User: The target is a bacterial DUF3303 domain-containing protein.

Target sequence: MDKETQMLTIFFRHDQSKSLDEIQAHLRANGFWRDFPPEGMEIVSWVVMMGIGHVVTLRLPQSRLRELNMIVEKKAWKAFTTEFYPTYDFLPHYQQFHAEAAARD

Starting minibinder: SDFYEYLKEAGDEEFAYYYKRAEELVKRILGNPAARERAREILSGNSFYDAVEAIQELLFEFFGVNDKDEDAMYVILIMIVNQLKRILQ

Structure prediction before any mutation:
């Protein structure tokens, strides 16, 4: 029914060949901190995984996924490599499975 | 297939369908030597955005894939690229 909304996780991996100063210079030149995420999208979580980079989960209209991917390519240009992972919230499912396991013992 | 059943039990039938569709298309690519080599080239030489676009073109050229729900297909394409990266890297 509400298939218009998509959760998505983006890995912004640090380019190990660049210094942190070079990475920040590219992010500033690209406008990453100003423009990401695009207006109308929700940040569900944003963490840094040490040794990898930024891991950001968004909620957005499914119809805007291609747009988001294109914007991310531009804004992360030369600073990060990116990967997109369609995402769903597993916590309610874990709670159900956990309760069922306790009842079956 | 067990992962597909977990998604169905969790009530995410659309997400489970997308995942199953992606698996089917990945198998078609891997089962065609020319498509497999083209996919390897795509993954090694492109950004994530460009790889998704190129895999869509590959699926059309080799297998005539042209799903009408373009928004759902984009989710499926992302899943295909991710699966191919794990298999071909």

Advisor: All structures and outcomes here are model predictions, untested by experiment.

User: Can E53R with Y74F be regarded as beneficial for engaging the target?

Advisor: No, it is predicted to be highly detrimental. Binder E53 forms a salt bridge with target R66, whereas arginine brings a like charge and finds no steady partner. F74 still lies against target L65 and R66 but lacks the hydroxyl that hydrogen-bonds to N69. Either loss could matter, and the starting design stays.

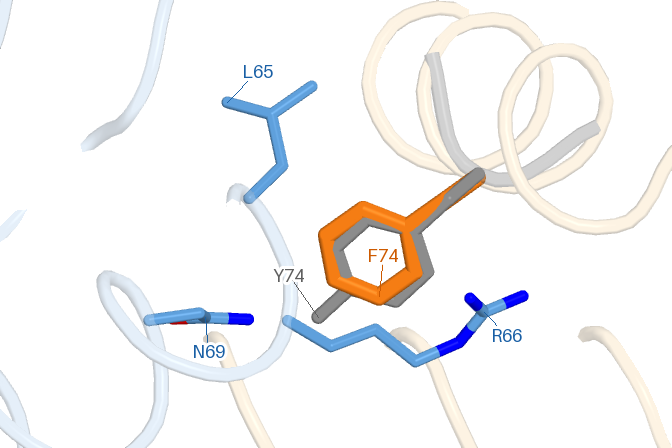
Y74F beside target L65, R66 and N69, with the old side chain gray, the new one orange and target residues blue. Here and below, any dashes link polar atoms that lie close in one sampled model; the text counts only contacts that most of the models share.

User: Is the D12E, Y74F variant predicted to be the better binder?

Advisor: No, it is predicted far worse. The longer E12 reaches target Y88 and hydrogen-bonds to H93, but F74 again loses the bond to target N69. That repeated loss suggests the hydroxyl matters.

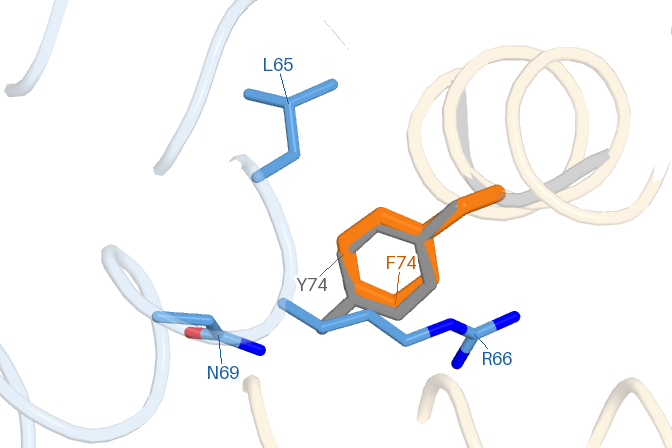
Y74F with target L65, R66 and N69.

User: Do F15M and F48H improve binding?

Advisor: No, the prediction is roughly neutral, so neither is kept. M15 covers target P86, T87 and Y88 as phenylalanine does. H48 stays against target F84 and trades contact with E83 for a hydrogen bond to N69, possibly an even exchange.

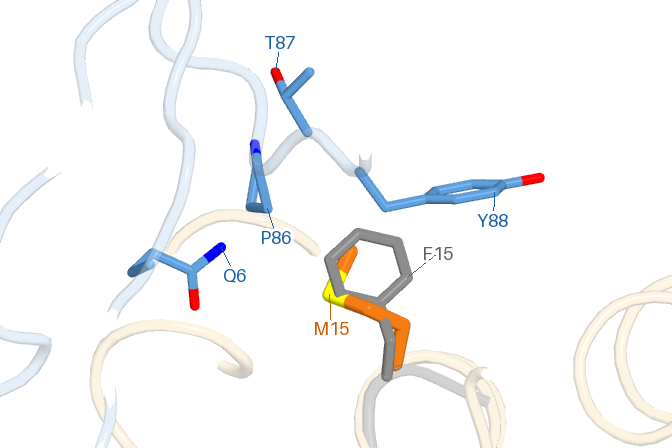
F15M with target Q6, P86, T87 and Y88.

User: Real talk, are F15R and Y49V bad news for binding?

Advisor: No, the predicted news is neutral, and the starting design stays. R15 retains only target Y88. V49 keeps tyrosine's contacts with target N69, M70 and E73 and adds a backbone hydrogen bond to E73, so a ring seems optional there.

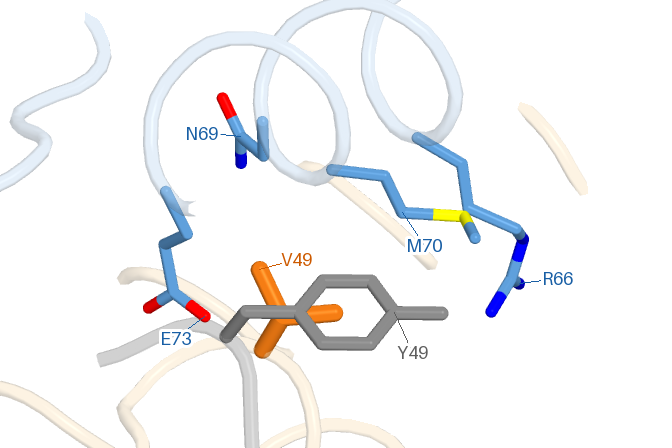
Y49V with target R66, N69, M70 and E73.

User: Can Q56E with I78L be considered beneficial?

Advisor: Yes, it is predicted to be beneficial and becomes the best design so far. E56 turns a hydrogen bond with target R66 into a salt bridge, while L78 keeps the hydrophobic contact with target F84 and P86. Binder K85 also pairs with target E83. Better charge pairing is a plausible cause, though neither mutation is isolated.

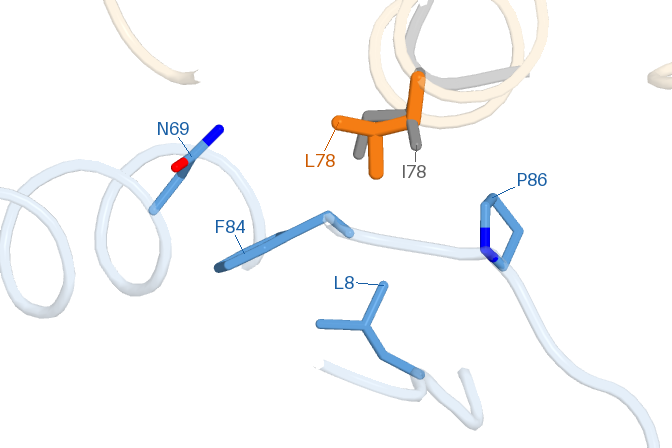
I78L with target L8, N69, F84 and P86.

User: Is the E53D, N82D variant predicted to bind better?

Advisor: No, far worse. D53 preserves the salt bridge with target R66. D82 remains against target Y85 but loses the hydrogen bond to the F84 backbone. Aspartate lacks asparagine's amide donor, making N82D the likelier culprit.

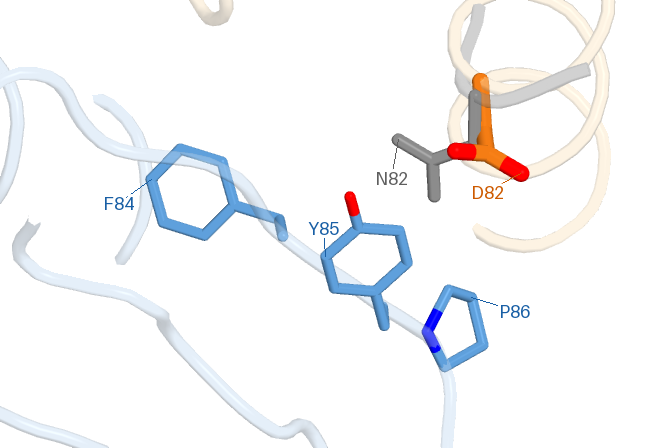
N82D with target F84, Y85 and P86.

User: Does adding F15M and D50R improve binding?

Advisor: Yes, predicted binding improves, making this the best design so far. M15 keeps the contacts with target P86, T87 and Y88. On binder helix 4, D50 sits near the like-charged target E73. Arginine only grazes that residue in this model, so relief of repulsion may explain the gain.

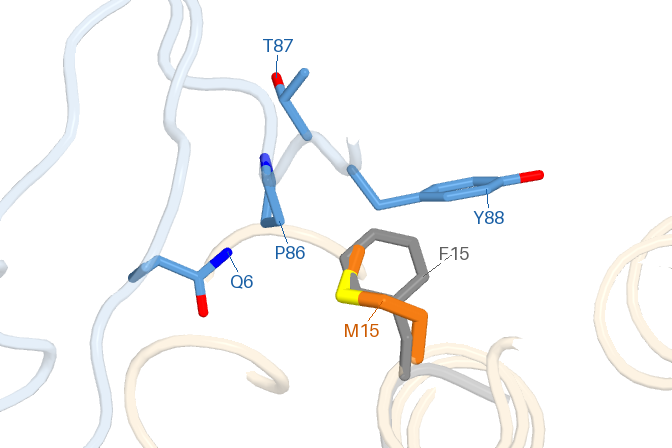
F15M with target Q6, P86, T87 and Y88.

User: Real talk, are A10L and D12E bad news?

Advisor: No, good news: predicted binding rises, and both join the best design so far. On binder helix 1, A10 offers a backbone hydrogen bond to target H93, while leucine spreads across Y88, H93 and F97. In the adjoining loop, E12 keeps target Y88 and adds a hydrogen bond to H93. Together they probably cover this aromatic patch better.

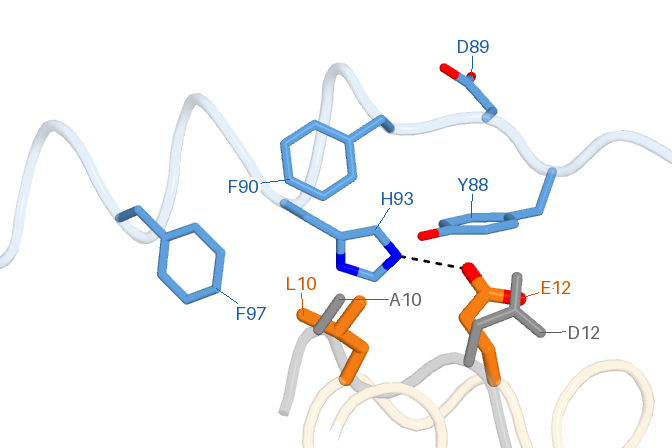
A10L and D12E with target Y88, D89, F90, H93 and F97.

User: Can E14L with L78W be regarded as beneficial?

Advisor: No, it is predicted to be severely detrimental. L14 removes a like charge near target E4. W78 reaches beyond target F84 and P86 to L8, L65 and N69, but binder F48 loses target T82 and E83. The bulky ring may crowd the interface despite touching more of it.

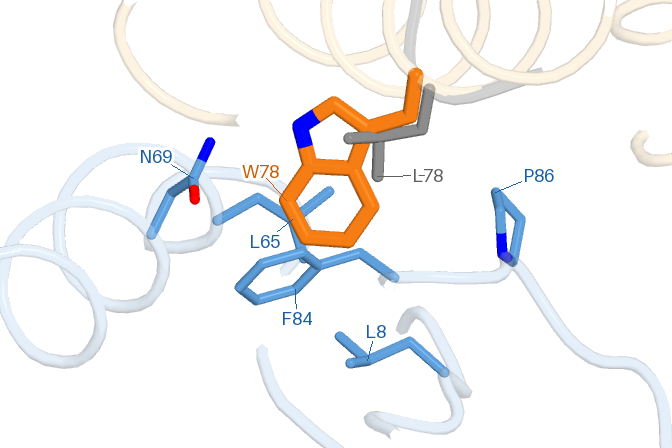
L78W with target L8, L65, N69, F84 and P86.

User: Is the Y49R, D71E variant predicted to be the better binder?

Advisor: No, it is predicted worse. R49 keeps target N69, M70 and E73 and adds a salt bridge with E73. E71, like aspartate, rests against target Q62 and S63. These contacts don't explain the decline.

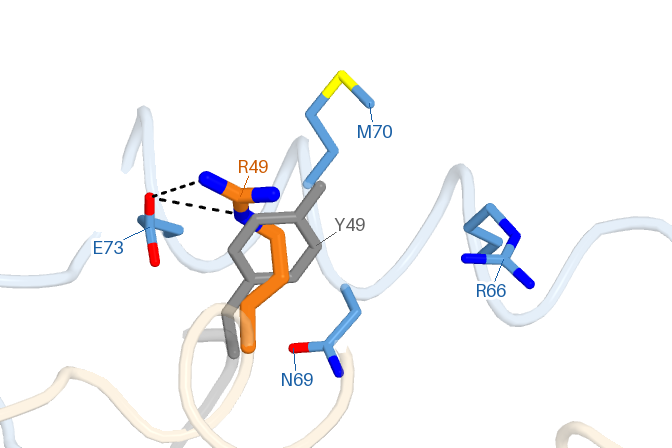
Y49R with target R66, N69, M70 and E73.

User: Does Y49R with A72D improve binding?

Advisor: No, it makes predicted binding worse. R49 again pairs with target E73, and binder position 72 only skims target Q62 before and after. Y49R is the shared suspect, perhaps because a charge suits the surface around target M70 less than tyrosine or valine does.

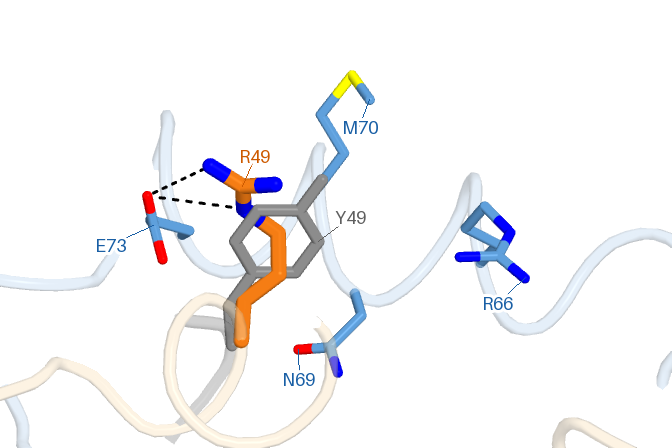
Y49R with target R66, N69, M70 and E73.

User: Real talk, are S47K and D71Q bad news for binding?

Advisor: Yes, predicted binding suffers. In a binder loop, K47 gives up serine's hydrogen bond to target E73 and lies against W77 instead. Q71 retains target Q62 and S63 but drops the negative charge. Either change could be responsible.

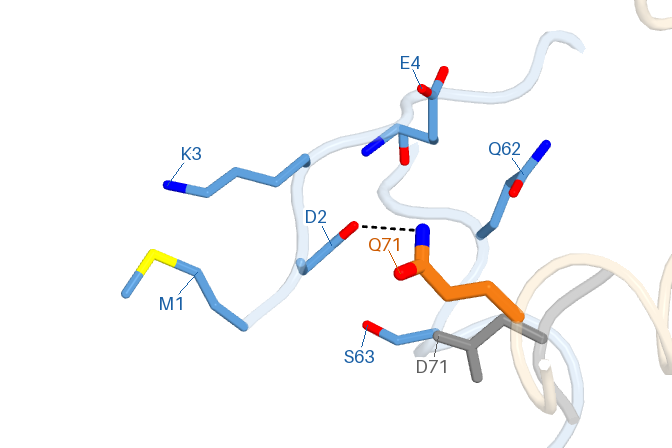
D71Q with target M1, D2, K3, E4, Q62 and S63.

User: Can D71K with N82D be considered beneficial?

Advisor: No, it is predicted to be very detrimental. The model cannot place this binder reliably, so its contacts are unknown. K71 reverses a charge beside target Q62 and S63, and D82 again removes the donor to the target F84 backbone, but blame remains uncertain.

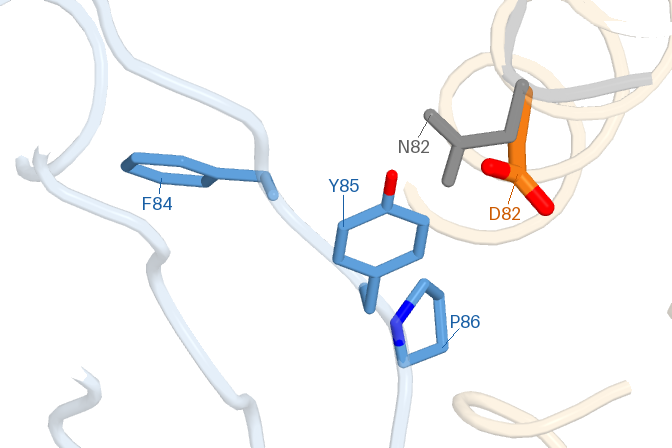
N82D with target F84, Y85 and P86, the variant laid onto the earlier design's pose.

User: Is the L10K, E53T variant predicted to bind better?

Advisor: No, worse. K10 keeps target H93 and F97 but loses Y88, and T53 gives up the salt bridge with target R66. Both the thinner hydrophobic cover and the lost charge pair could contribute.

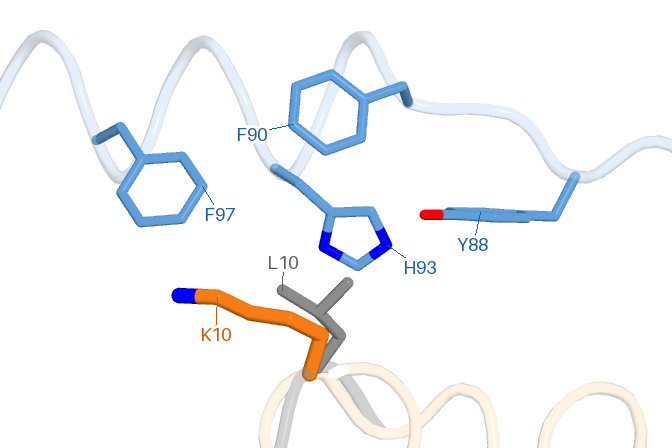
L10K with target Y88, F90, H93 and F97.

User: Do E56I and Y74V improve binding?

Advisor: No, they make predicted binding much worse. I56 cannot form a salt bridge with target R66 and hardly reaches it. V74 still meets target L65 and R66 but, like phenylalanine, cannot hydrogen-bond to N69 through its side chain. This fits a need for tyrosine, although the lost charge may share the blame.

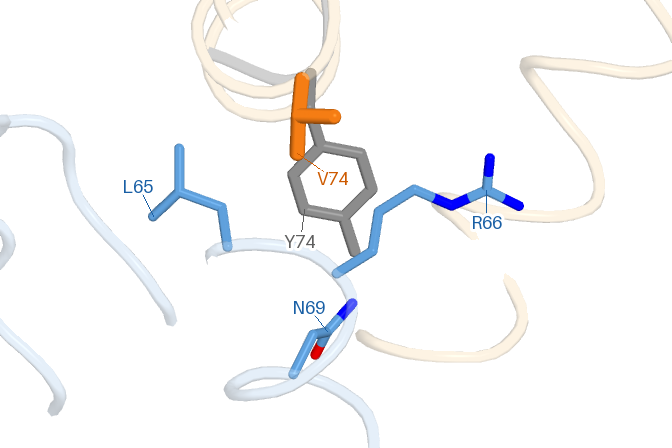
Y74V with target L65, R66 and N69.

User: Real talk, are E12R and R50Y bad news?

Advisor: No, the prediction is neutral, so neither is kept. R12 preserves the target Y88 contact and H93 hydrogen bond, adding a bond to the D89 backbone. R50 forms a salt bridge with target E73 in the best design so far, while Y50 simply rests against it. Avoiding an acid there may matter more than supplying a base.

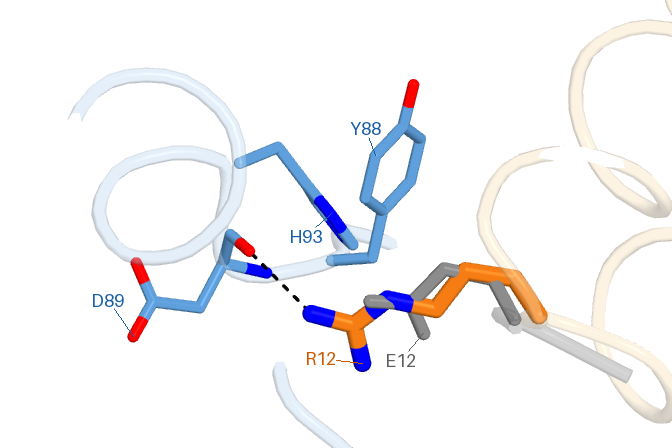
E12R with target Y88, D89 and H93.

User: Can F48I with N82Y be regarded as beneficial?

Advisor: No, it is predicted to be strongly detrimental. Binder F48 spans target T82, E83 and F84, whereas isoleucine reaches only F84. Y82 stays against target Y85 but loses the F84 backbone hydrogen bond, echoing N82D. Both changes probably loosen the hold on this target strand.

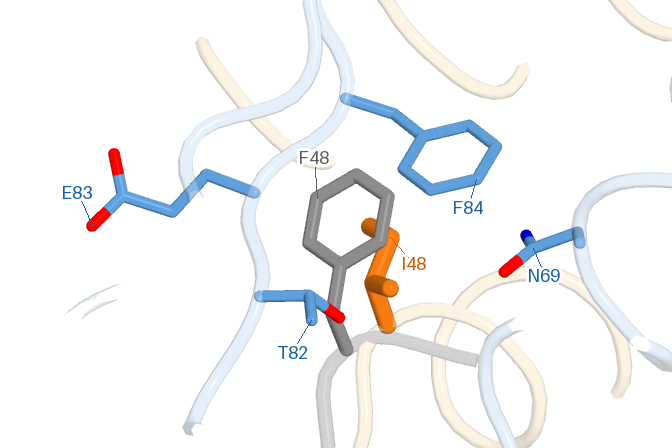
F48I with target N69, T82, E83 and F84.

User: Is the E23M, F48W variant predicted to be the better binder?

Advisor: No, it is predicted worse. Binder position 23 has no stable target contact either way. W48 keeps target E83 and F84 but loses T82, and binder L78 slips off F84. The larger ring may disturb its neighbor's fit.

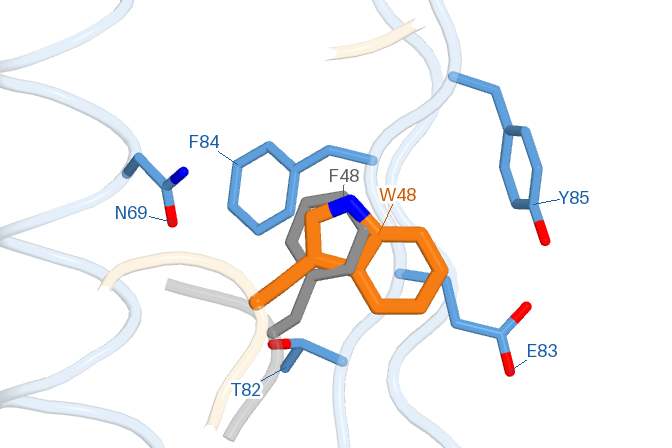
F48W with target N69, T82, E83, F84 and Y85.

User: Which design is best overall, and what does this target want?

Advisor: The best carries A10L, D12E, F15M, D50R, Q56E and I78L. It is predicted to bind far better than the start, with a confidently modelled interface.

Final sequence: SDFYEYLKELGEEEMAYYYKRAEELVKRILGNPAARERAREILSGNSFYRAVEAIEELLFEFFGVNDKDEDAMYVILLMIVNQLKRILQ

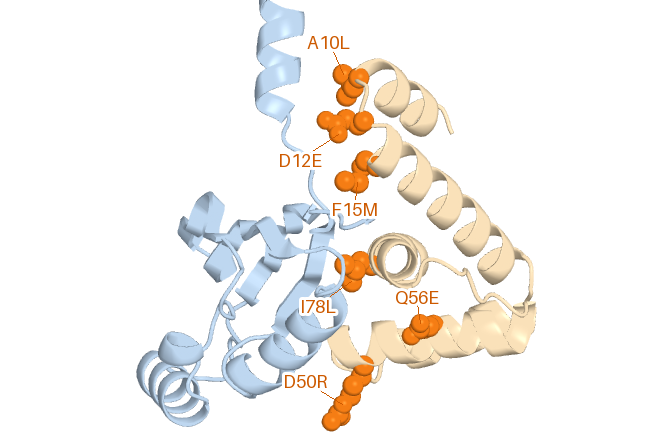
The final complex, with the target pale blue, the binder pale orange and side chains that differ from the start as orange spheres.

The predictions favor two hydrogen bonds from binder helix 5: Y74 to target N69, and N82 to the target F84 backbone. Every candidate replacing either residue fares far worse, though always alongside another mutation.

They also favor acids at binder positions 53 and 56, facing target R66, and a non-acidic residue at 50, near target E73. Binder S47 and D71 are best retained, on less certain evidence.

For packing, the predictions favor binder L10 on the target's Y88, H93 and F97 patch, beside a long polar residue at 12 that can bond to H93. Methionine or phenylalanine suits binder position 15, over target P86 and Y88, while F48 and L78 fit against target F84. They disfavor tryptophan at 48 or 78 and arginine at 49, even where these add contacts or a salt bridge.